# Editing a minibinder against a Leptospira Mur ligase family protein

The target is a Mur ligase family, glutamate ligase domain protein from Leptospira interrogans, and the sequence shown may be one domain of it.

Target sequence: MKIQNPSGYKKGIAKAIDSFPGVKRRQDILFQSPNAIVMEDFAHHPVAVHETIHAVKKRFHGYKIISLFEPRSATSHRNVFQKEYSYSFIGSDLTILTEIHNLKKVSKDIRLDVKKLVQKLLKNSKTIPVYAKDPKELLVKLEKMIPQFTGQKILILAMSNGSFGGIYPRLVELARKHV

Starting minibinder, 74 residues: MKTEKTKELLDEAQIKARKNIIEALNKGNSPAVRAFFRVGQELMAVKDDDPERLERLLKKLEKTEKEVAAADNN

Structure prediction before any mutation:
């Protein structure tokens, strides 16, 4: 059998791994207690979001995963990956998606339809999908939902390529109180 | 009986339960809402080859849903 040129194939795979921003280096623990973890990750591409949730779920077995996603990147503003995002949150127990950042700057016919995405998540995953118009409303809704997880370990995975509207101090406060 | 029919019933029940949980959470944060949420979590863990557990959980979900509705009228 002659050589199948596996180095060329492996080189392509290595390039793809190197282009996955944030997967290996960004699972940043902002707070940790026996009952709760707050984690920040810069995942924004549907593949990166899926891989991050999968890795976190394996690493923190027994935790309920609460995913918070702010569509803020050039990729996540547009509907190019509308279908792929509907599969990105598999493994998440609760998923809160904000409306796209700078909604008015993206034409209606090419923008990500976050409300439709929330509806598709019901069919394409087992997560509880929740829409929020902005990070402030996301926080209000999260504050109502966290008490439902009393007695269960939770991991709050915040995925944004920015400050997520400044909610991180409040996320840590909510996690600190969680029993 | 038939695995395909049980899987379809499970999928429909899991979708409906999550829609109802989201609606209940928007209305309030009562002990009844928490009980309803927990039954929904159990339902999401049901496998398609366990029709007896599915049946028990559907009855329990219906009971807790009525308790949520009763609490909302207070």
């Amino acid at each position: 059998m002659k050589i199948q040129n596996p180095s060329g194939y492996k080189k392509g795979i290595a390039k793809a791994i190197d282009s996955f921003p944030g997967v290996k280096r960004r699972q940043d623990i902002l707070f940790q207690s026996p009952n709760a973890i707050v984690m920040e990750d810069f995942a924004h591409h549907p593949v990166a979001v899926h891989e991050t949730i999968h890795a976190v779920k394996k690493r923190f077995h027994g935790y309920k995963i609460i995913s918070l996603f702010e569509p803020r990147s050039a990729t996540s503003h547009r509907n190019v990956f509308q279908k792929e995002y509907s599969y990105s949150f598999i493994g998440s127990d609760l998923t809160i998606l904000t409306e796209i950042h700078n909604l008015k700057k993206v034409s209606k016919d090419i923008r990500l339809d976050v409300k439709k995405l929330v509806q598709k998540l019901l069919k394409n995953s087992k997560t509880i999908p929740v829409y929020a118009k902005d990070p402030k409303e996301l926080l209000v809704k999260l504050e109502k939902m966290i008490p439902q997880f009393t007695g269960q370990k939770i991991l709050i995975l915040a995925m944004s390529n920015g400050s997520f509207g400044g909610i991180y101090p409040r996320l840590v406060e909510l996690a600190r109180k969680h029993v | 009986m038939k695995t395909e029919k049980t899987k379809e019933l499970l999928d429909e029940a899991q979708i409906k339960a999550r829609k109802n949980i989201i609606e209940a959470l928007n209305k309030g944060n009562s002990p009844a809402v928490r009980a309803f949420f927990r039954v929904g979590q159990e339902l999401m863990a049901v496998k398609d080859d366990d029709p007896e557990r599915l049946e028990r959980l559907l009855k329990k979900l219906e009971k807790t849903e009525k308790e949520v509705a009763a609490a909302d009228n207070n």

The site spans helical residues such as L122, M145, Q148 and F149, a strand carrying I128, P129 and V130, and loop residues including K126 and Q152. The binder faces it with helices 1 and 2. All structures and binding changes here come from a model, with nothing measured in the lab.

Every edit is to the binder. Each mutant is built on and compared with the baseline, the best design up to that point.

## T3->I and E23->D

Problem: Neither helix 1 residue keeps a lasting contact with the target. What follows from changing both?

Solution: The pair is predicted to improve binding greatly, and both edits enter the baseline. Neither new side chain engages the target, so the cause is unclear. Elsewhere, binder I21 gains target I128 and M145, binder L25 trades target Q148 for V130, and binder R38 loses its hydrogen bonds to the target backbone.

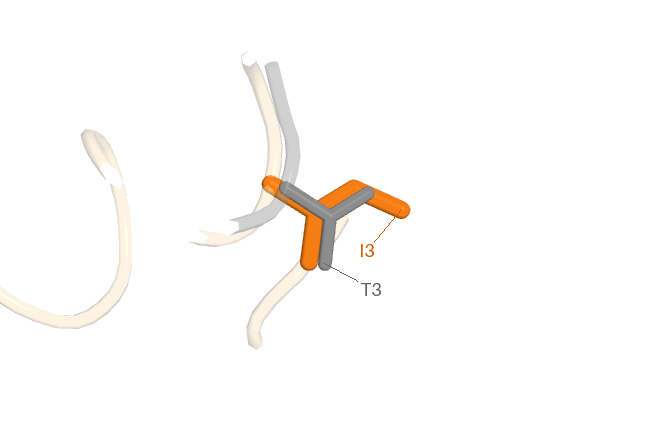
T3->I, with the old binder laid onto the new pose and no target residue close enough to draw; close-ups show old side chains gray, new ones orange and target residues blue. Only one of the repeated predictions is pictured each time, with dashes for its possible hydrogen bonds; the text counts only contacts that most of the models share.

## I21->M and L25->K

Problem: In helix 1, I21 rests against target I128 and M145, and L25 against target V130, K141, K144 and M145. How do methionine and lysine compare?

Solution: This mutant is far less likely to bind, by the model, which cannot place it reliably. A positive charge at 25 plausibly suits neither the nonpolar patch nor the target lysines beside it.

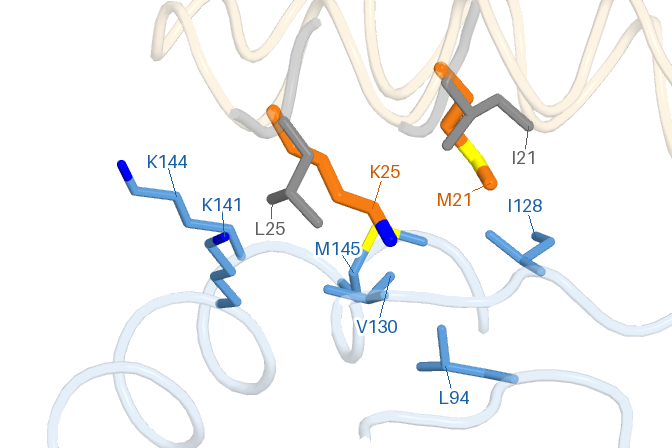
L25->K and I21->M, overlaid on the baseline pose, near target I128, V130, K141, K144 and M145.

## I3->T and R38->Q

Problem: Neither I3 in helix 1 nor R38 in helix 2 holds onto the target. What does replacing them do?

Solution: Predicted binding is essentially unchanged, and the baseline stays. Both new residues remain out of contact. Since threonine can return at 3, the earlier gain may owe more to D23, though R38->Q clouds the comparison.

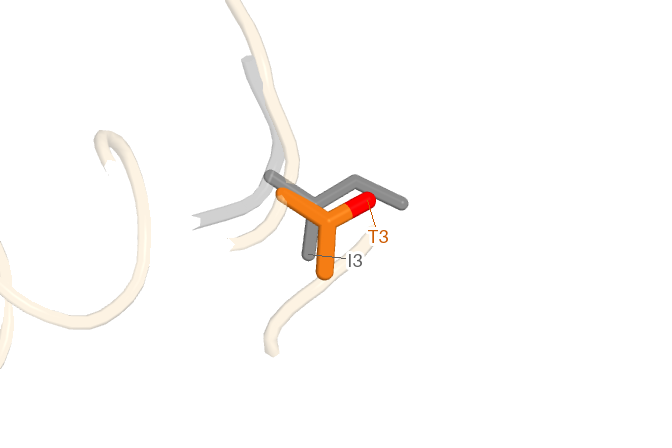
I3->T, with no target residue near enough to appear.

## I15->A, R18->K, F37->V and M44->Q

Problem: I15 touches target L122. R18 hydrogen-bonds to the target backbone at L122, S125 and T127. In helix 2, F37 meets target I128, M145, Q148 and F149, and M44 meets target K126. What is the combined effect?

Solution: The edits are expected to reduce affinity sharply, and no dependable pose emerges. Lysine probably cannot reproduce arginine's spread of hydrogen bonds, while alanine and valine offer less nonpolar surface. No single edit can be blamed.

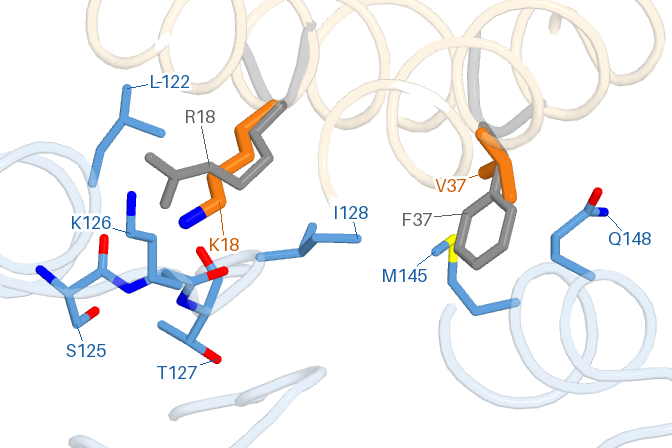
R18->K and F37->V on the baseline pose, with target L122, S125, T127, I128, M145 and Q148.

## I21->V and L25->Y

Problem: I21 and L25 share target M145, with I21 also reaching target I128 and L25 target V130. How does shrinking one and enlarging the other fare?

Solution: The change is predicted to destabilize the complex severely, leaving the binder's position uncertain. Valine may fall short of the target, or tyrosine may crowd the space leucine fills.

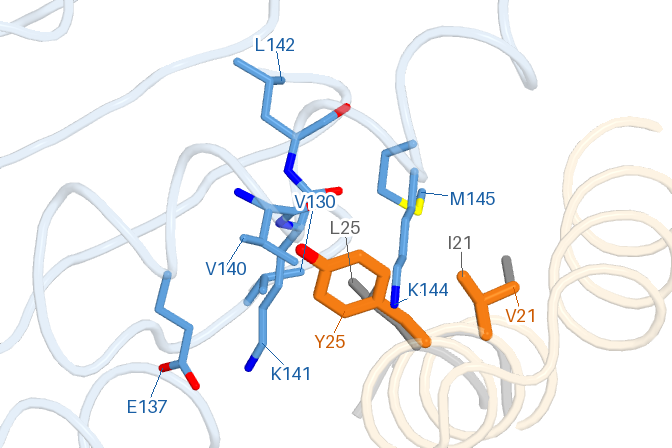
L25->Y and I21->V on the baseline pose, near target V130, K141, K144 and M145.

## L25->E and Q41->E

Problem: L25 lies against target V130, M145, K141 and K144, while Q41 in helix 2 only grazes target K64 and Q152. What do glutamates do here?

Solution: They are predicted to impair binding badly, and the model settles on no trustworthy arrangement. Despite the nearby lysines, position 25 likely needs to cover nonpolar surface, where burying a charge is costly. Q41->E may also contribute.

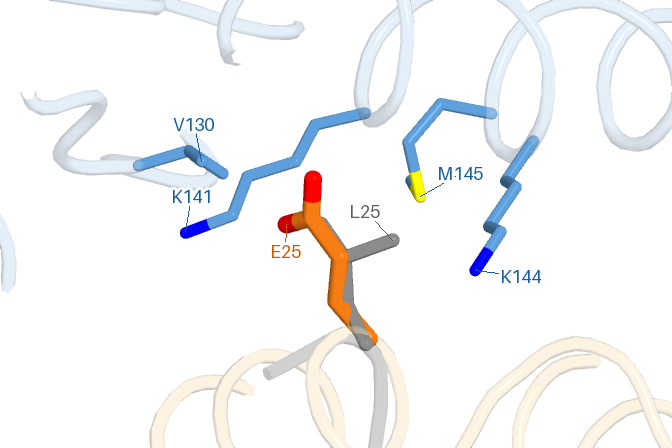
L25->E on the baseline pose, among target V130, K141, K144 and M145.

## I22->L, L25->F, R34->K and Q41->V

Problem: I22 contacts target I128 and P129, and L25 covers the patch around target V130. R34 brushes target Q148, and Q41 brushes target K64 and Q152. How does this set perform?

Solution: Expected affinity falls steeply. L22 and K34 keep similar contacts, but F25 misses target V130 and V41 disengages. Binder I21 also loses its packing, and binder N26 its hydrogen bond to target K141. The phenyl ring may be propping helix 1 away from the surface.

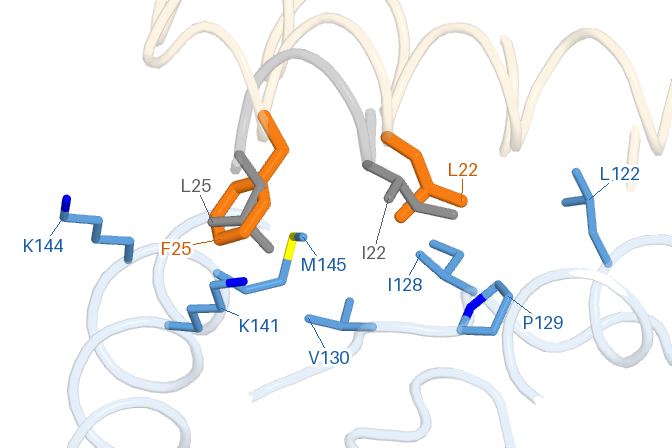
L25->F and I22->L beside target I128, P129, V130, K141, K144 and M145.

## L25->V and R34->Y

Problem: L25 reaches target V130, K141, K144 and M145, whereas R34 in helix 2 skims target Q148. What happens with valine and tyrosine?

Solution: By the model, binding becomes much less likely, with no convincing pose. Valine is nonpolar but perhaps too short, and it favors helices less than leucine does. The tyrosine's share is unknown.

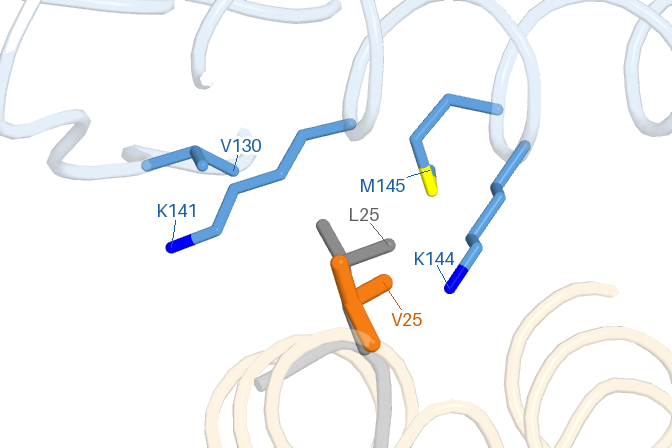
L25->V on the baseline pose, facing target V130, K141, K144 and M145.

## K19->M, V33->I, G40->H and D48->P

Problem: K19 in helix 1 touches target L122, and V33 in helix 2 touches target Q148. G40 in helix 2 and D48 in a loop make no lasting contact. What do these replacements bring?

Solution: Together they are expected to enhance affinity, and all four join the baseline. M19 and I33 keep the same partners, H40 reaches target I128, and P48 stays clear. Binder Q41 gains a hydrogen bond to target Q152, while binder I22 loses target I128. Fuller packing may explain the gain, but no edit is isolated.

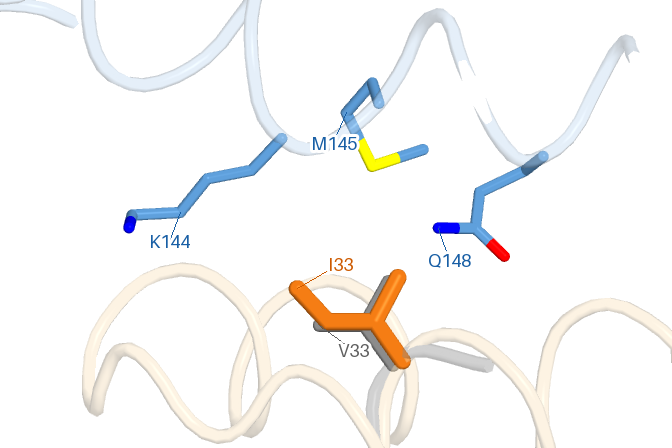
V33->I near target K144, M145 and Q148.

## Q14->I, I21->M, I22->M and G28->Q

Problem: Q14 in helix 1 hydrogen-bonds to target K126. I21 meets target I128 and M145, I22 meets target P129, and loop residue G28 grazes target K144. How does the mutant compare?

Solution: It is predicted to impair binding. I14 loses contact, M21 keeps only target I128, M22 shifts to target L122, and Q28 skims target V140 and K144. The salt bridge from binder D11 to target K126 and the bond from binder Q41 to target Q152 disappear. These losses apparently outweigh new contacts of binder I15 and S30 with target K123 and K144, respectively.

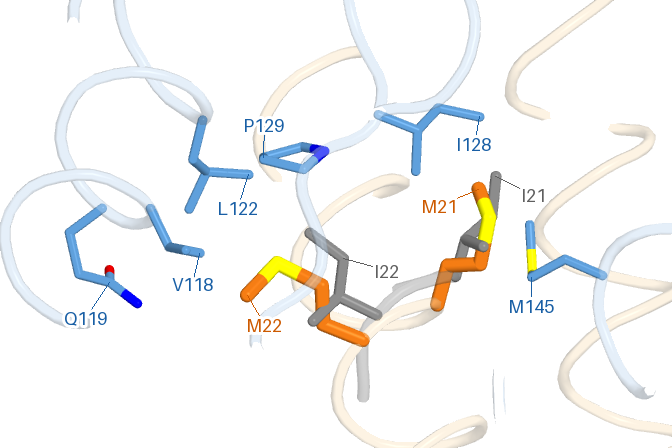
I22->M and I21->M near target L122, I128, P129 and M145.

## I33->A and F37->Y

Problem: In helix 2, I33 leans on target Q148, and F37 sits among target I128, M145, Q148 and F149. What do alanine and tyrosine change?

Solution: The model predicts a strongly destabilized complex. A33 hardly reaches target Q148, and Y37 hydrogen-bonds to target Q152 but loses M145. Binder H40 lets go of target I128, and the D11 salt bridge breaks. One new hydrogen bond seemingly cannot repay the lost packing.

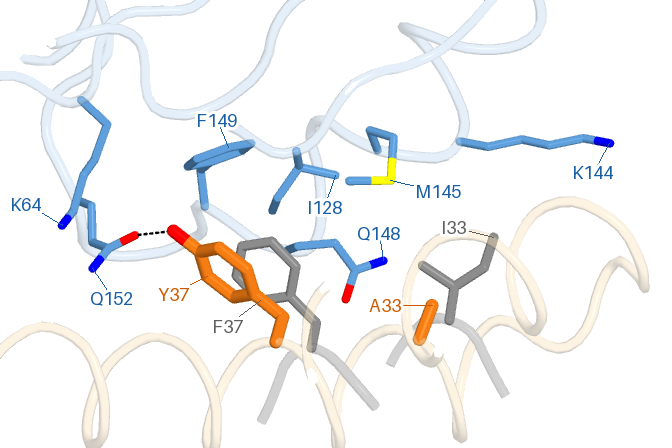
F37->Y and I33->A with target I128, M145, Q148, F149 and Q152.

## L25->R and F37->L

Problem: L25 and F37 both touch target M145, with L25 extending to target V130 and F37 to target F149. How do arginine and leucine fare?

Solution: A large drop in affinity is expected, and the binder cannot be placed with certainty. Arginine brings positive charge near target K141 and K144, and leucine probably fills less space than the ring.

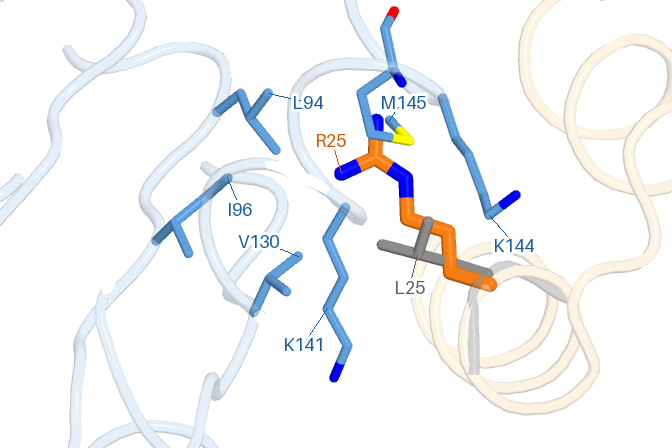
L25->R on the baseline pose, near target V130, K141, K144 and M145.

## L25->R, I33->V, F37->L and H40->F

Problem: L25 and F37 flank target M145, I33 contacts target Q148, and H40 contacts target I128. What results from changing all four?

Solution: This mutant too is far less likely to bind, by the model, and lacks a reliable pose. Whatever V33 and F40 do, they do not offset the edits at 25 and 37.

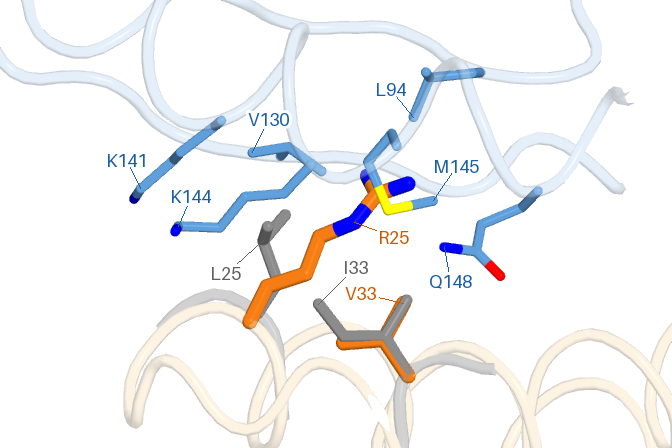
L25->R and I33->V on the baseline pose, with target V130, K144, M145 and Q148.

## E8->K and D49->T

Problem: E8 in helix 1 and D49 in a loop have no lasting target partners. What does altering their charges do?

Solution: Predicted affinity holds about level, so the baseline is kept. K8 and T49 also stay off the target, which likely explains the indifference.

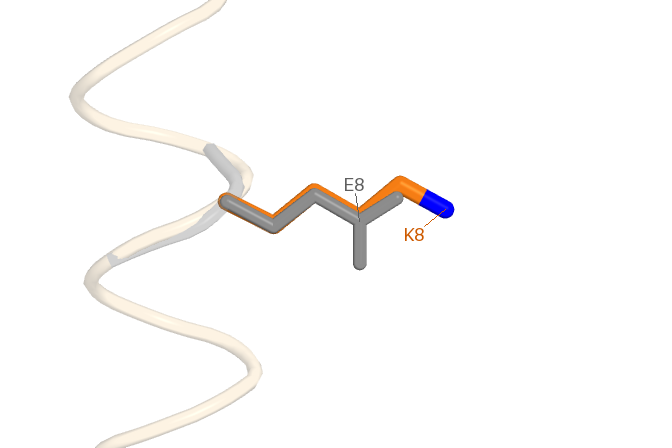
E8->K, with no target residue within drawing range.

## Q14->R, I15->L, R18->W and L25->R

Problem: Along helix 1, Q14 bonds to target K126, I15 touches target L122, R18 bonds to the target backbone, and L25 covers target V130 and M145. What is the outcome?

Solution: The edits are predicted to impair binding heavily, and no credible pose remains. Tryptophan cannot match arginine's hydrogen bonding, and the new arginines may repel target lysines. Their separate effects are unresolved.

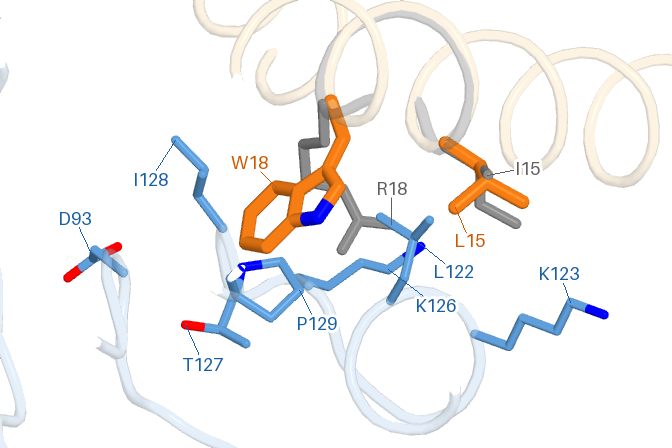
R18->W and I15->L on the baseline pose, near target L122, K126, T127 and I128.

## What the target wants from a binder

The best design carries T3->I, K19->M, E23->D, V33->I, G40->H and D48->P. It has a confidently modelled interface and is predicted to bind far better than the start.

Final sequence: MKIEKTKELLDEAQIKARMNIIDALNKGNSPAIRAFFRVHQELMAVKPDDPERLERLLKKLEKTEKEVAAADNN

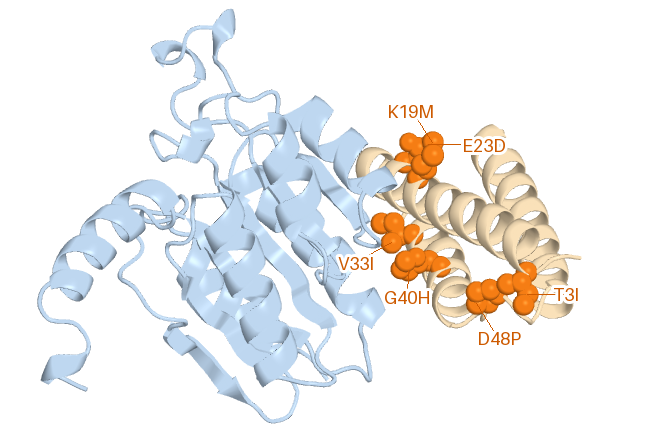
The final complex, with the target pale blue, the binder pale orange and side chains that differ from the start as orange spheres.

The predictions favor a nonpolar core: binder I21, L25 and F37 around target M145, extending to target I128, V130 and F149. Binder I15 and M19 cover target L122, I22 meets target P129, I33 meets target Q148, and H40 reaches target I128.

Around this core, the favored design uses arginine at 18 to bond to the target backbone. Binder D11, Q14 and M44 engage target K126, while the amides of binder N26 and Q41 bond to target K141 and Q152, respectively.

The predictions argue against charged, aromatic or shorter side chains at 25, and against replacing R18 or F37, although each such edit came with others. Binder positions 3, 8, 38 and 49 appear tolerant of the changes tried.